# Mutating a minibinder against a TIGR02450 family Trp-rich protein

The target is a bacterial TIGR02450 family Trp-rich protein, or possibly one domain of it.

Target sequence: MAKKKQKFPYLVGSKWTAQQKVDGWRHFVVVNRKNEGKWLFAEMVAACDPNVRFWLNAKLLKDRSQWQAGWQSLKDLAELNELATGEY

Starting binder: NESEAERKMREVKELIEKLKAQGNFEKAKMVEEQFRGLGPDKNAVSEKSLDIMLEIVRDYLRQ

Modelled complex:
């Protein structure tokens, strides 16, 4: 039924790679989450610089053209993007 | 000529200004923060992400 809260299990602690650098970095970890109305936001923090941080809507994390799960090398990121061909 | 993604990006920015005009600076700042996650190259920004951005900001304007 539609009474369940929107779920994103294991969001806090998850690791992500930005397809384009964000403030100079590609590797981020989610350190916090918050609900605001119907929206879920993740607090993203750069792996190597704790001063680089921002809130990102969890739906945006699911767009693989913008974010890839895990901390990926540039080589692996390129390979994953090739598997996701079919841009419109 | 303006691509569909460029048009959507402009619309998100316009709607952010409407939030500010309503005095809703906290929500406007949150939407602006979402842009950071899209990266600097406007030609690489997906329409899917911009549609999500529009959904968020339109929802905020209705509140």
């Amino acid at each position: 039924m539609a009474k369940k809260k929107q779920k994103f299990p294991y969001l806090v602690g998850s690791k992500w790679t930005a397809q384009q650098k964000v403030d100079g970095w590609r590797h981020f970890v989610v350190v916090n989450r918050k609900n605001e109305g119907k929206w879920l936001f993740a607090e993203m923090v750069a792996a190597c610089d704790p001063n680089v941080r921002f809130w990102l809507n969890a739906k945006l994390l699911k767009d693989r053209s913008q974010w890839q799960a895990g901390w990926q090398s540039l080589k692996d990121l390129a390979e994953l993007n090739e598997l996701a061909t079919g841009e419109y | 000529n303006e691509s569909e993604a460029e048009r959507k990006m402009r619309e998100v920015k316009e709607l952010i200004e409407k939030l500010k005009a309503q005095g809703n600076f906290e929500k406007a700042k949150m939407v602006e923060e979402q842009f950071r996650g899209l990266g600097p190259d406007k030609n690489a920004v997906s329409e899917k992400s911009l549609d999500i951005m529009l959904e968020i900001v339109r929802d905020y304007l209705r509140q």

All structures and outcomes here are computed rather than measured, so read every effect on binding as a prediction.

## Ile52 to Lys and Ile56 to Phe

Problem: In binder helix 3, Ile52 rests against target Lys59 and Leu60, and Ile56 against target Trp39 and Asn57. What happens when they become Lys and Phe, respectively?

Solution: By the model, this mutant is far less likely to bind than the parent sequence, the best design so far. The binder docks differently, with Lys52 on target Phe54 and Phe56 among target Val22, Phe54, Leu56 and Trp67. Charge, bulk or both may spoil the original fit.

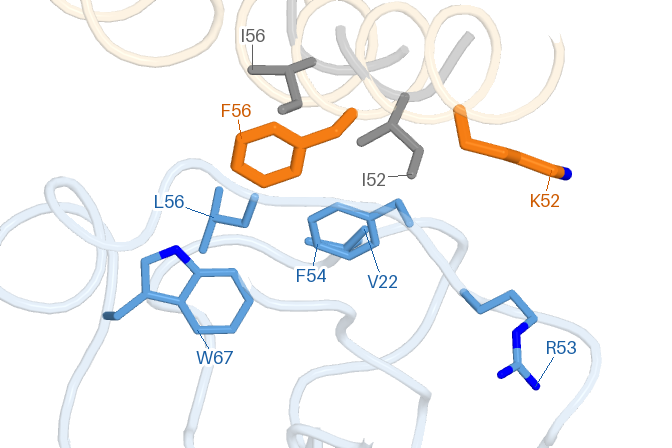
Ile52 to Lys and Ile56 to Phe, with the old binder overlaid on the new pose: old side chains gray, new ones orange, and target Val22, Arg53, Phe54, Leu56 and Trp67 blue. Throughout, dashed lines are the polar contacts of just the one model drawn; a bond that most other predictions lack is treated as absent in the text.

## Ile52 to Tyr

Problem: How does Tyr fare in place of binder Ile52, against target Lys59 and Leu60?

Solution: The mutant is predicted to be less likely to bind. Tyr52 keeps both neighbors and binder Ser46 reaches target Gln66, but binder Gly37 loses its backbone hydrogen bond to target Trp67. The larger ring may shift the binder.

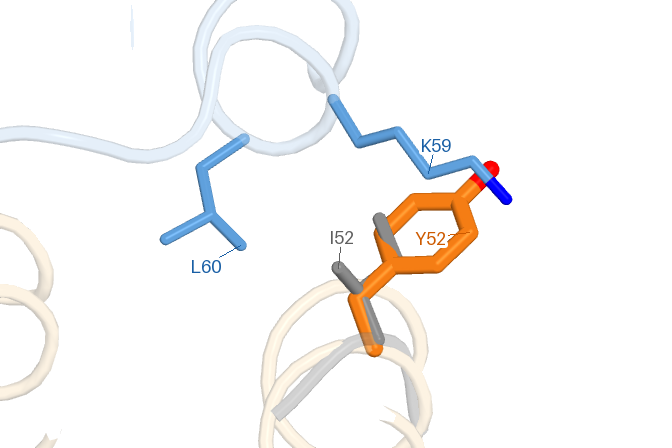
Ile52 to Tyr beside target Lys59 and Leu60.

## Met9 to Ala

Problem: Met9, in binder helix 1, has no lasting contact with the target. Does trimming it to Ala matter?

Solution: Binding is about as likely as before, by the model, and the parent sequence stays. Ala9 is also off the interface, which probably explains the tolerance despite some contact changes elsewhere.

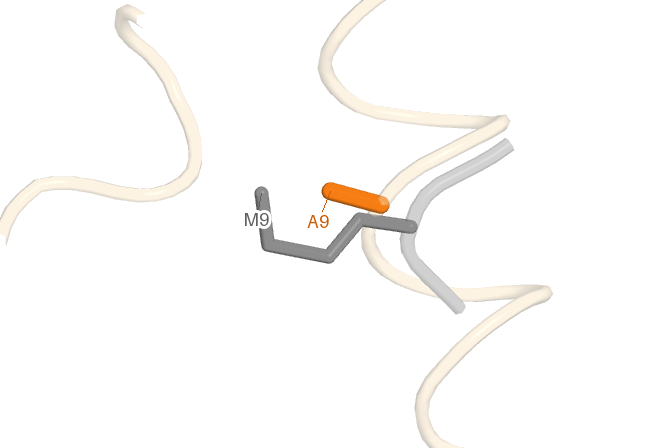
Met9 to Ala, with no target residue near enough to draw.

## Ala44 to Ser and Ser49 to Leu

Problem: Binder loop residue Ala44 touches target Gln20, and its backbone hydrogen-bonds to target Gln66. Ser49, in helix 3, hydrogen-bonds to target Asp63. What do Ser44 and Leu49 do together?

Solution: The model finds this mutant less likely to bind. Leu49 lies against target Leu60, Asp63 and Gln66 without hydrogen bonding, Ser44 disengages, and the backbone bonds from binder Leu38 and Asp41 to target Gln20 disappear. The new packing apparently cannot replace this polar network, though either mutation could be responsible.

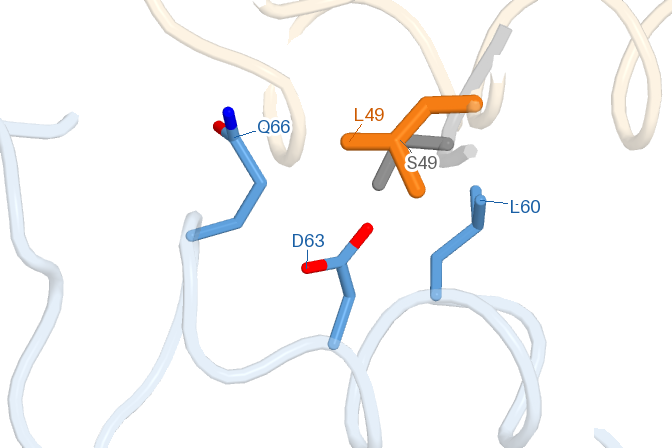
Ser49 to Leu beside target Leu60, Asp63 and Gln66.

## Ala44 to Leu and Val45 to Ile

Problem: In the binder loop, Ala44 contacts target Gln20 and Gln66, while Val45 only grazes them. What follows from enlarging them to Leu44 and Ile45?

Solution: This mutant is more likely to bind, by the model, and becomes the parent sequence. Leu44 keeps alanine's interactions, and Ile45 just brushes target Gln66. The contacts do not explain the gain, and neither mutation can be credited alone.

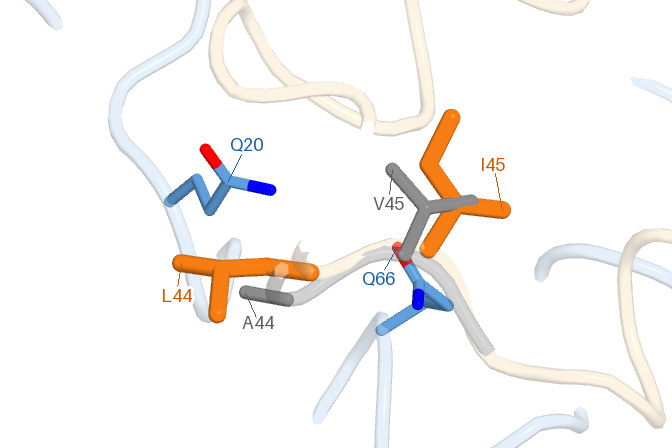
Ala44 to Leu and Val45 to Ile near target Gln20 and Gln66.

## Met30 to Phe

Problem: Met30, in binder helix 2, lies against target Phe41 and Trp55. How does Phe compare on this aromatic patch?

Solution: It leaves the binder less likely to bind in the model. Phe30 keeps both partners and adds target Lys34, while binder Asp59 loses touch with target Lys38. Flexible methionine may follow this surface better than a rigid ring.

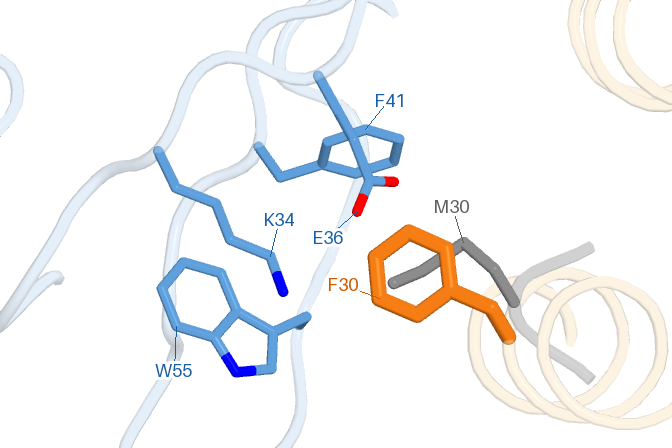
Met30 to Phe among target Lys34, Glu36, Phe41 and Trp55.

## Gly39 to Glu and Leu44 to Phe

Problem: Binder loop residue Gly39 skims target Gln20 and Lys21, and Leu44 contacts target Gln20 and Gln66. What is the effect of Glu39 with Phe44?

Solution: Binding is predicted to be less likely. Glu39 finds no stable partner, and Phe44 scarcely reaches target Gln66. Binder Gly37 and Leu38 lose their backbone hydrogen bonds to the target, and binder Pro40 leaves target Gln20. Losing glycine's flexibility or adding a ring may reshape the loop.

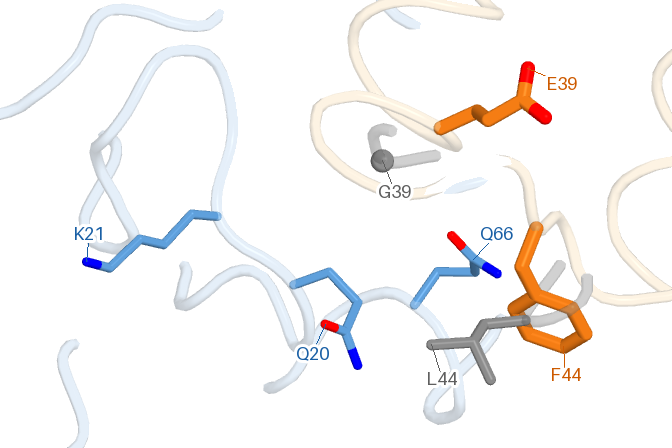
Gly39 to Glu and Leu44 to Phe near target Gln20, Lys21 and Gln66.

## Glu33 to Gln

Problem: Glu33, in binder helix 2, touches target Phe54 and hydrogen-bonds to the backbone of target Trp55. What if it becomes neutral Gln?

Solution: By the model, the mutant is less likely to bind. Gln33 holds no consistent contact. Since the side chains are similar in size, the carboxylate probably matters as a hydrogen-bond acceptor.

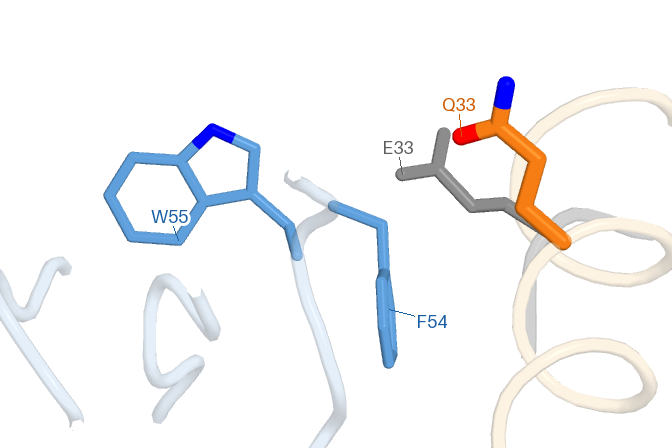
Glu33 to Gln beside target Phe54 and Trp55.

## Asp59 to Glu

Problem: Asp59, in binder helix 3, touches target Lys38 and Trp39 and hydrogen-bonds to the latter. What does the longer Glu do?

Solution: The model rates this mutant less likely to bind. Glu59 forms a salt bridge with target Lys38, and binder Arg62 no longer sits near that like charge, but the interactions with target Trp39 vanish. Holding the tryptophan seems to matter more.

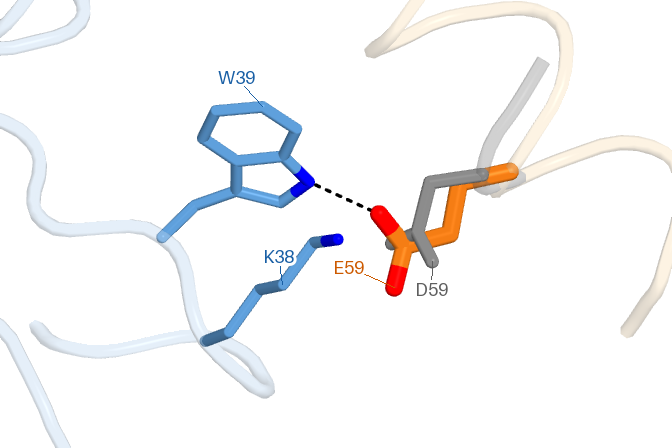
Asp59 to Glu beside target Lys38 and Trp39.

## Leu44 to Met and Ile56 to Asp

Problem: Binder Leu44 meets target Gln20 and Gln66, and binder Ile56 meets target Trp39 and Asn57. How do Met44 and Asp56 fare?

Solution: The mutant is far less likely to bind, by the model. Met44 preserves leucine's contacts, whereas Asp56 only grazes target Trp39, Phe41 and Asn57. Other losses include binder Glu55's salt bridge to target Lys59. A charge beside aromatic rings is the likelier cause, although it is not tested alone.

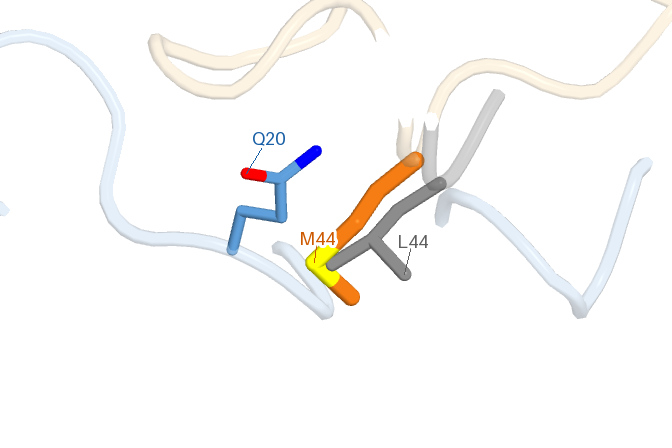
Leu44 to Met beside target Gln20.

## Ser46 to Thr

Problem: Binder loop residue Ser46 hydrogen-bonds to target Asp63 and Ser65. Does Thr, with its extra methyl group, change anything?

Solution: Binding becomes less likely in the model. Thr46 keeps the bond to target Asp63 but loses Ser65, perhaps because branching restricts where the hydroxyl points.

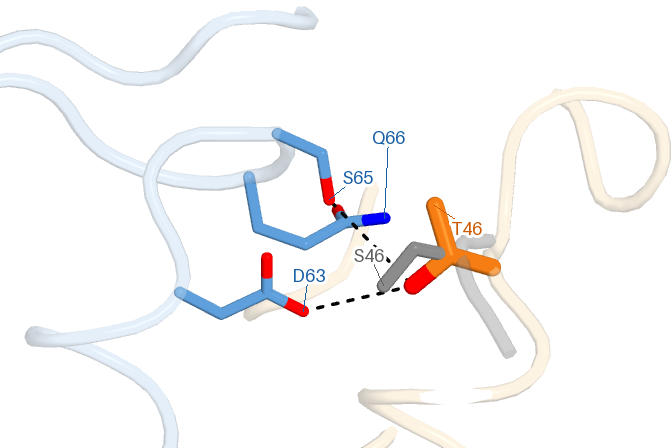
Ser46 to Thr near target Asp63, Ser65 and Gln66.

## Ile56 to Arg

Problem: What happens when Arg replaces binder Ile56 against target Trp39 and Asn57?

Solution: This mutant is predicted to be far less likely to bind. No reliable bound arrangement emerges, so new contacts cannot be assigned. A long, charged side chain probably fits this largely nonpolar site poorly.

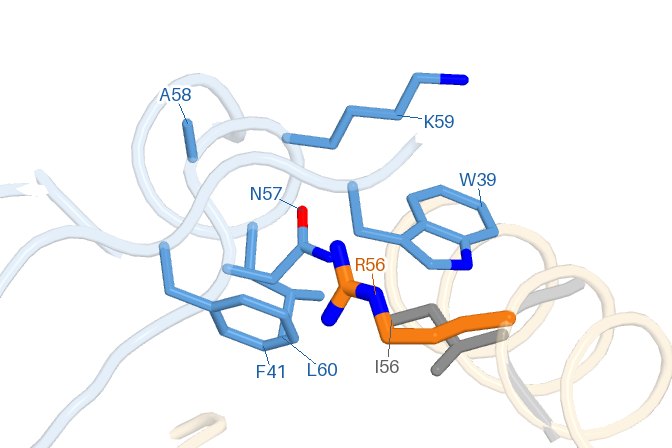
Ile56 to Arg, overlaid on the earlier design's pose, near target Trp39, Phe41, Asn57 and Leu60.

## Ile52 to Glu

Problem: Binder Ile52 leans on target Lys59 and Leu60. What does Glu do next to that lysine?

Solution: By the model, binding is far less likely. Glu52 forms a salt bridge with target Lys59 and still touches Leu60, but binder Glu55 loses its own bridge to that lysine. Binder Gln34 and Lys48 also leave target Leu60 and Asp63, respectively. The mutation seems merely to swap salt bridges while sacrificing hydrophobic packing.

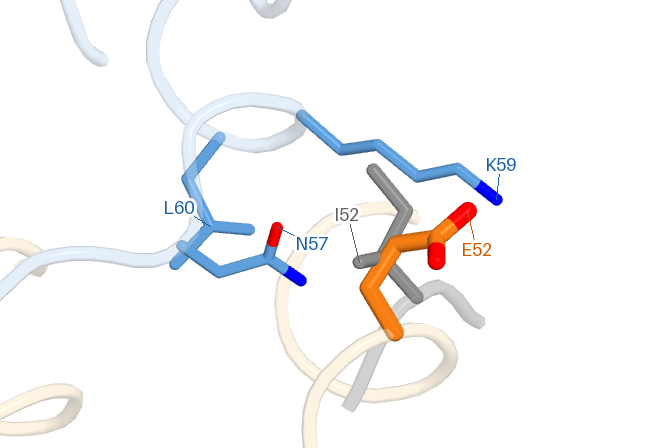
Ile52 to Glu beside target Asn57, Lys59 and Leu60.

## Tyr60 to Leu

Problem: Tyr60, in binder helix 3, sits against target Trp39. How does Leu compare?

Solution: The mutant is less likely to bind, according to the model. Binder Leu60 makes no lasting contact, and binder Lys27 loses its salt bridge to target Glu36. Leucine probably lacks the ring's reach and flat face.

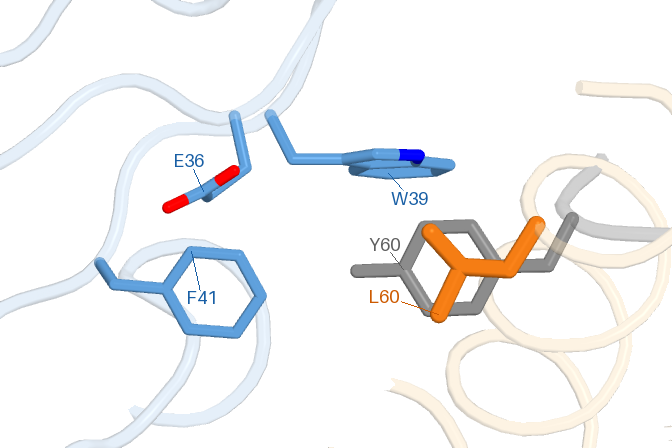
Tyr60 to Leu near target Glu36, Trp39 and Phe41.

## Ile56 to Leu

Problem: Binder Ile56 touches target Trp39 and Asn57. What results from its isomer, Leu?

Solution: The model finds this mutant more likely to bind, and it becomes the parent sequence. Binder Leu56 now nestles against target Trp39 and Phe41. Moving the branch point appears to improve the fit to both rings without adding bulk or charge.

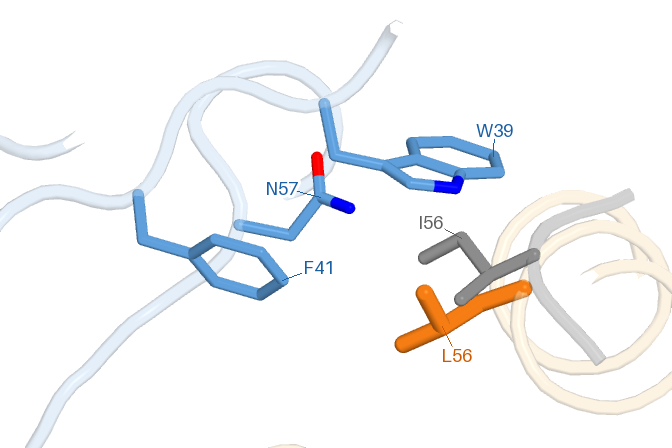
Ile56 to Leu beside target Trp39, Phe41 and Asn57.

## Gln34 to Ser

Problem: Gln34, in binder helix 2, touches target Phe41, Leu56 and Leu60 and hydrogen-bonds to the target backbone at Trp55 and Asn57. What does shortening it to Ser do?

Solution: Binding is more likely, by the model, and the mutation is kept. Ser34 retains those hydrogen bonds and the contact with target Leu56, and adds a backbone-to-backbone bond with target Trp55. Binder Tyr60 reaches target Phe41, although binder Lys27 and Arg36 lose contacts. The smaller residue may let the helix approach the target strand more closely.

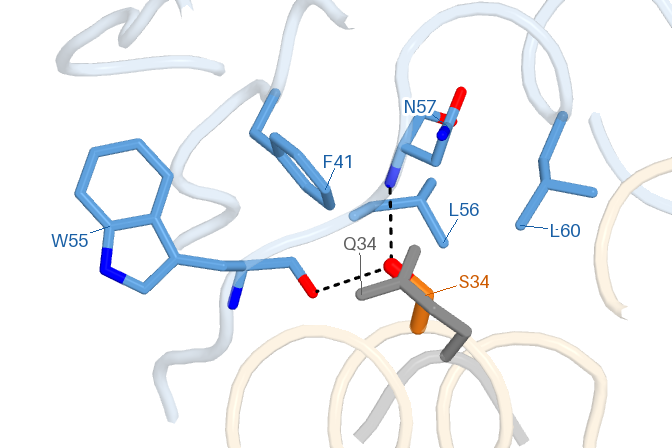
Gln34 to Ser among target Phe41, Trp55, Leu56, Asn57 and Leu60.

## The resulting design

The best design carries Gln34 to Ser, Ala44 to Leu, Val45 to Ile and Ile56 to Leu. By the model, it is far more likely to bind than the starting binder, and its interface is predicted with confidence.

Final binder: NESEAERKMREVKELIEKLKAQGNFEKAKMVEESFRGLGPDKNLISEKSLDIMLELVRDYLRQ

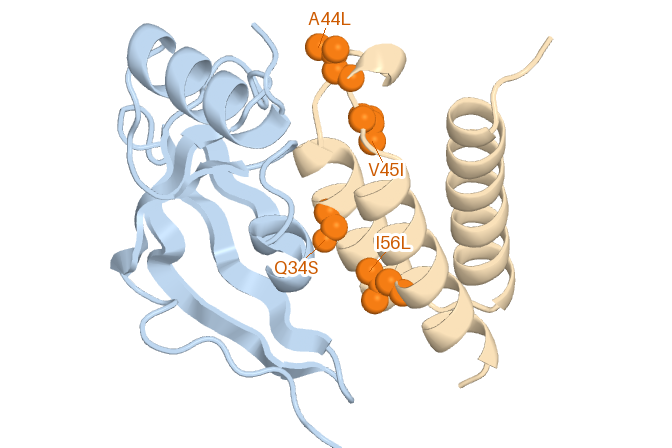
The final complex, with the target pale blue, the binder pale orange and the mutated side chains as orange spheres.

## What this target wants from a binder

In binder helix 2, the predictions favor flexible Met30 against target Phe41 and Trp55, with Glu33 and small Ser34 hydrogen-bonding to the target strand's backbone.

In helix 3, they favor medium-sized aliphatic residues: Ile52 against target Lys59 and Leu60, and Leu56 against target Trp39 and Phe41. The binder's short Asp59 and aromatic Tyr60 also hold target Trp39.

Around the binder loop, they favor Leu44 with Ile45, intact backbone bonds to target Gln20, and serines hydrogen-bonding to target Asp63.

They disfavor charges or aromatic rings at binder positions 52 and 56, although Lys52, Phe56 and Asp56 appear only in double mutants. Even conservative swaps at binder positions 33, 46 and 59 cost hydrogen bonds and are predicted to make binding less likely.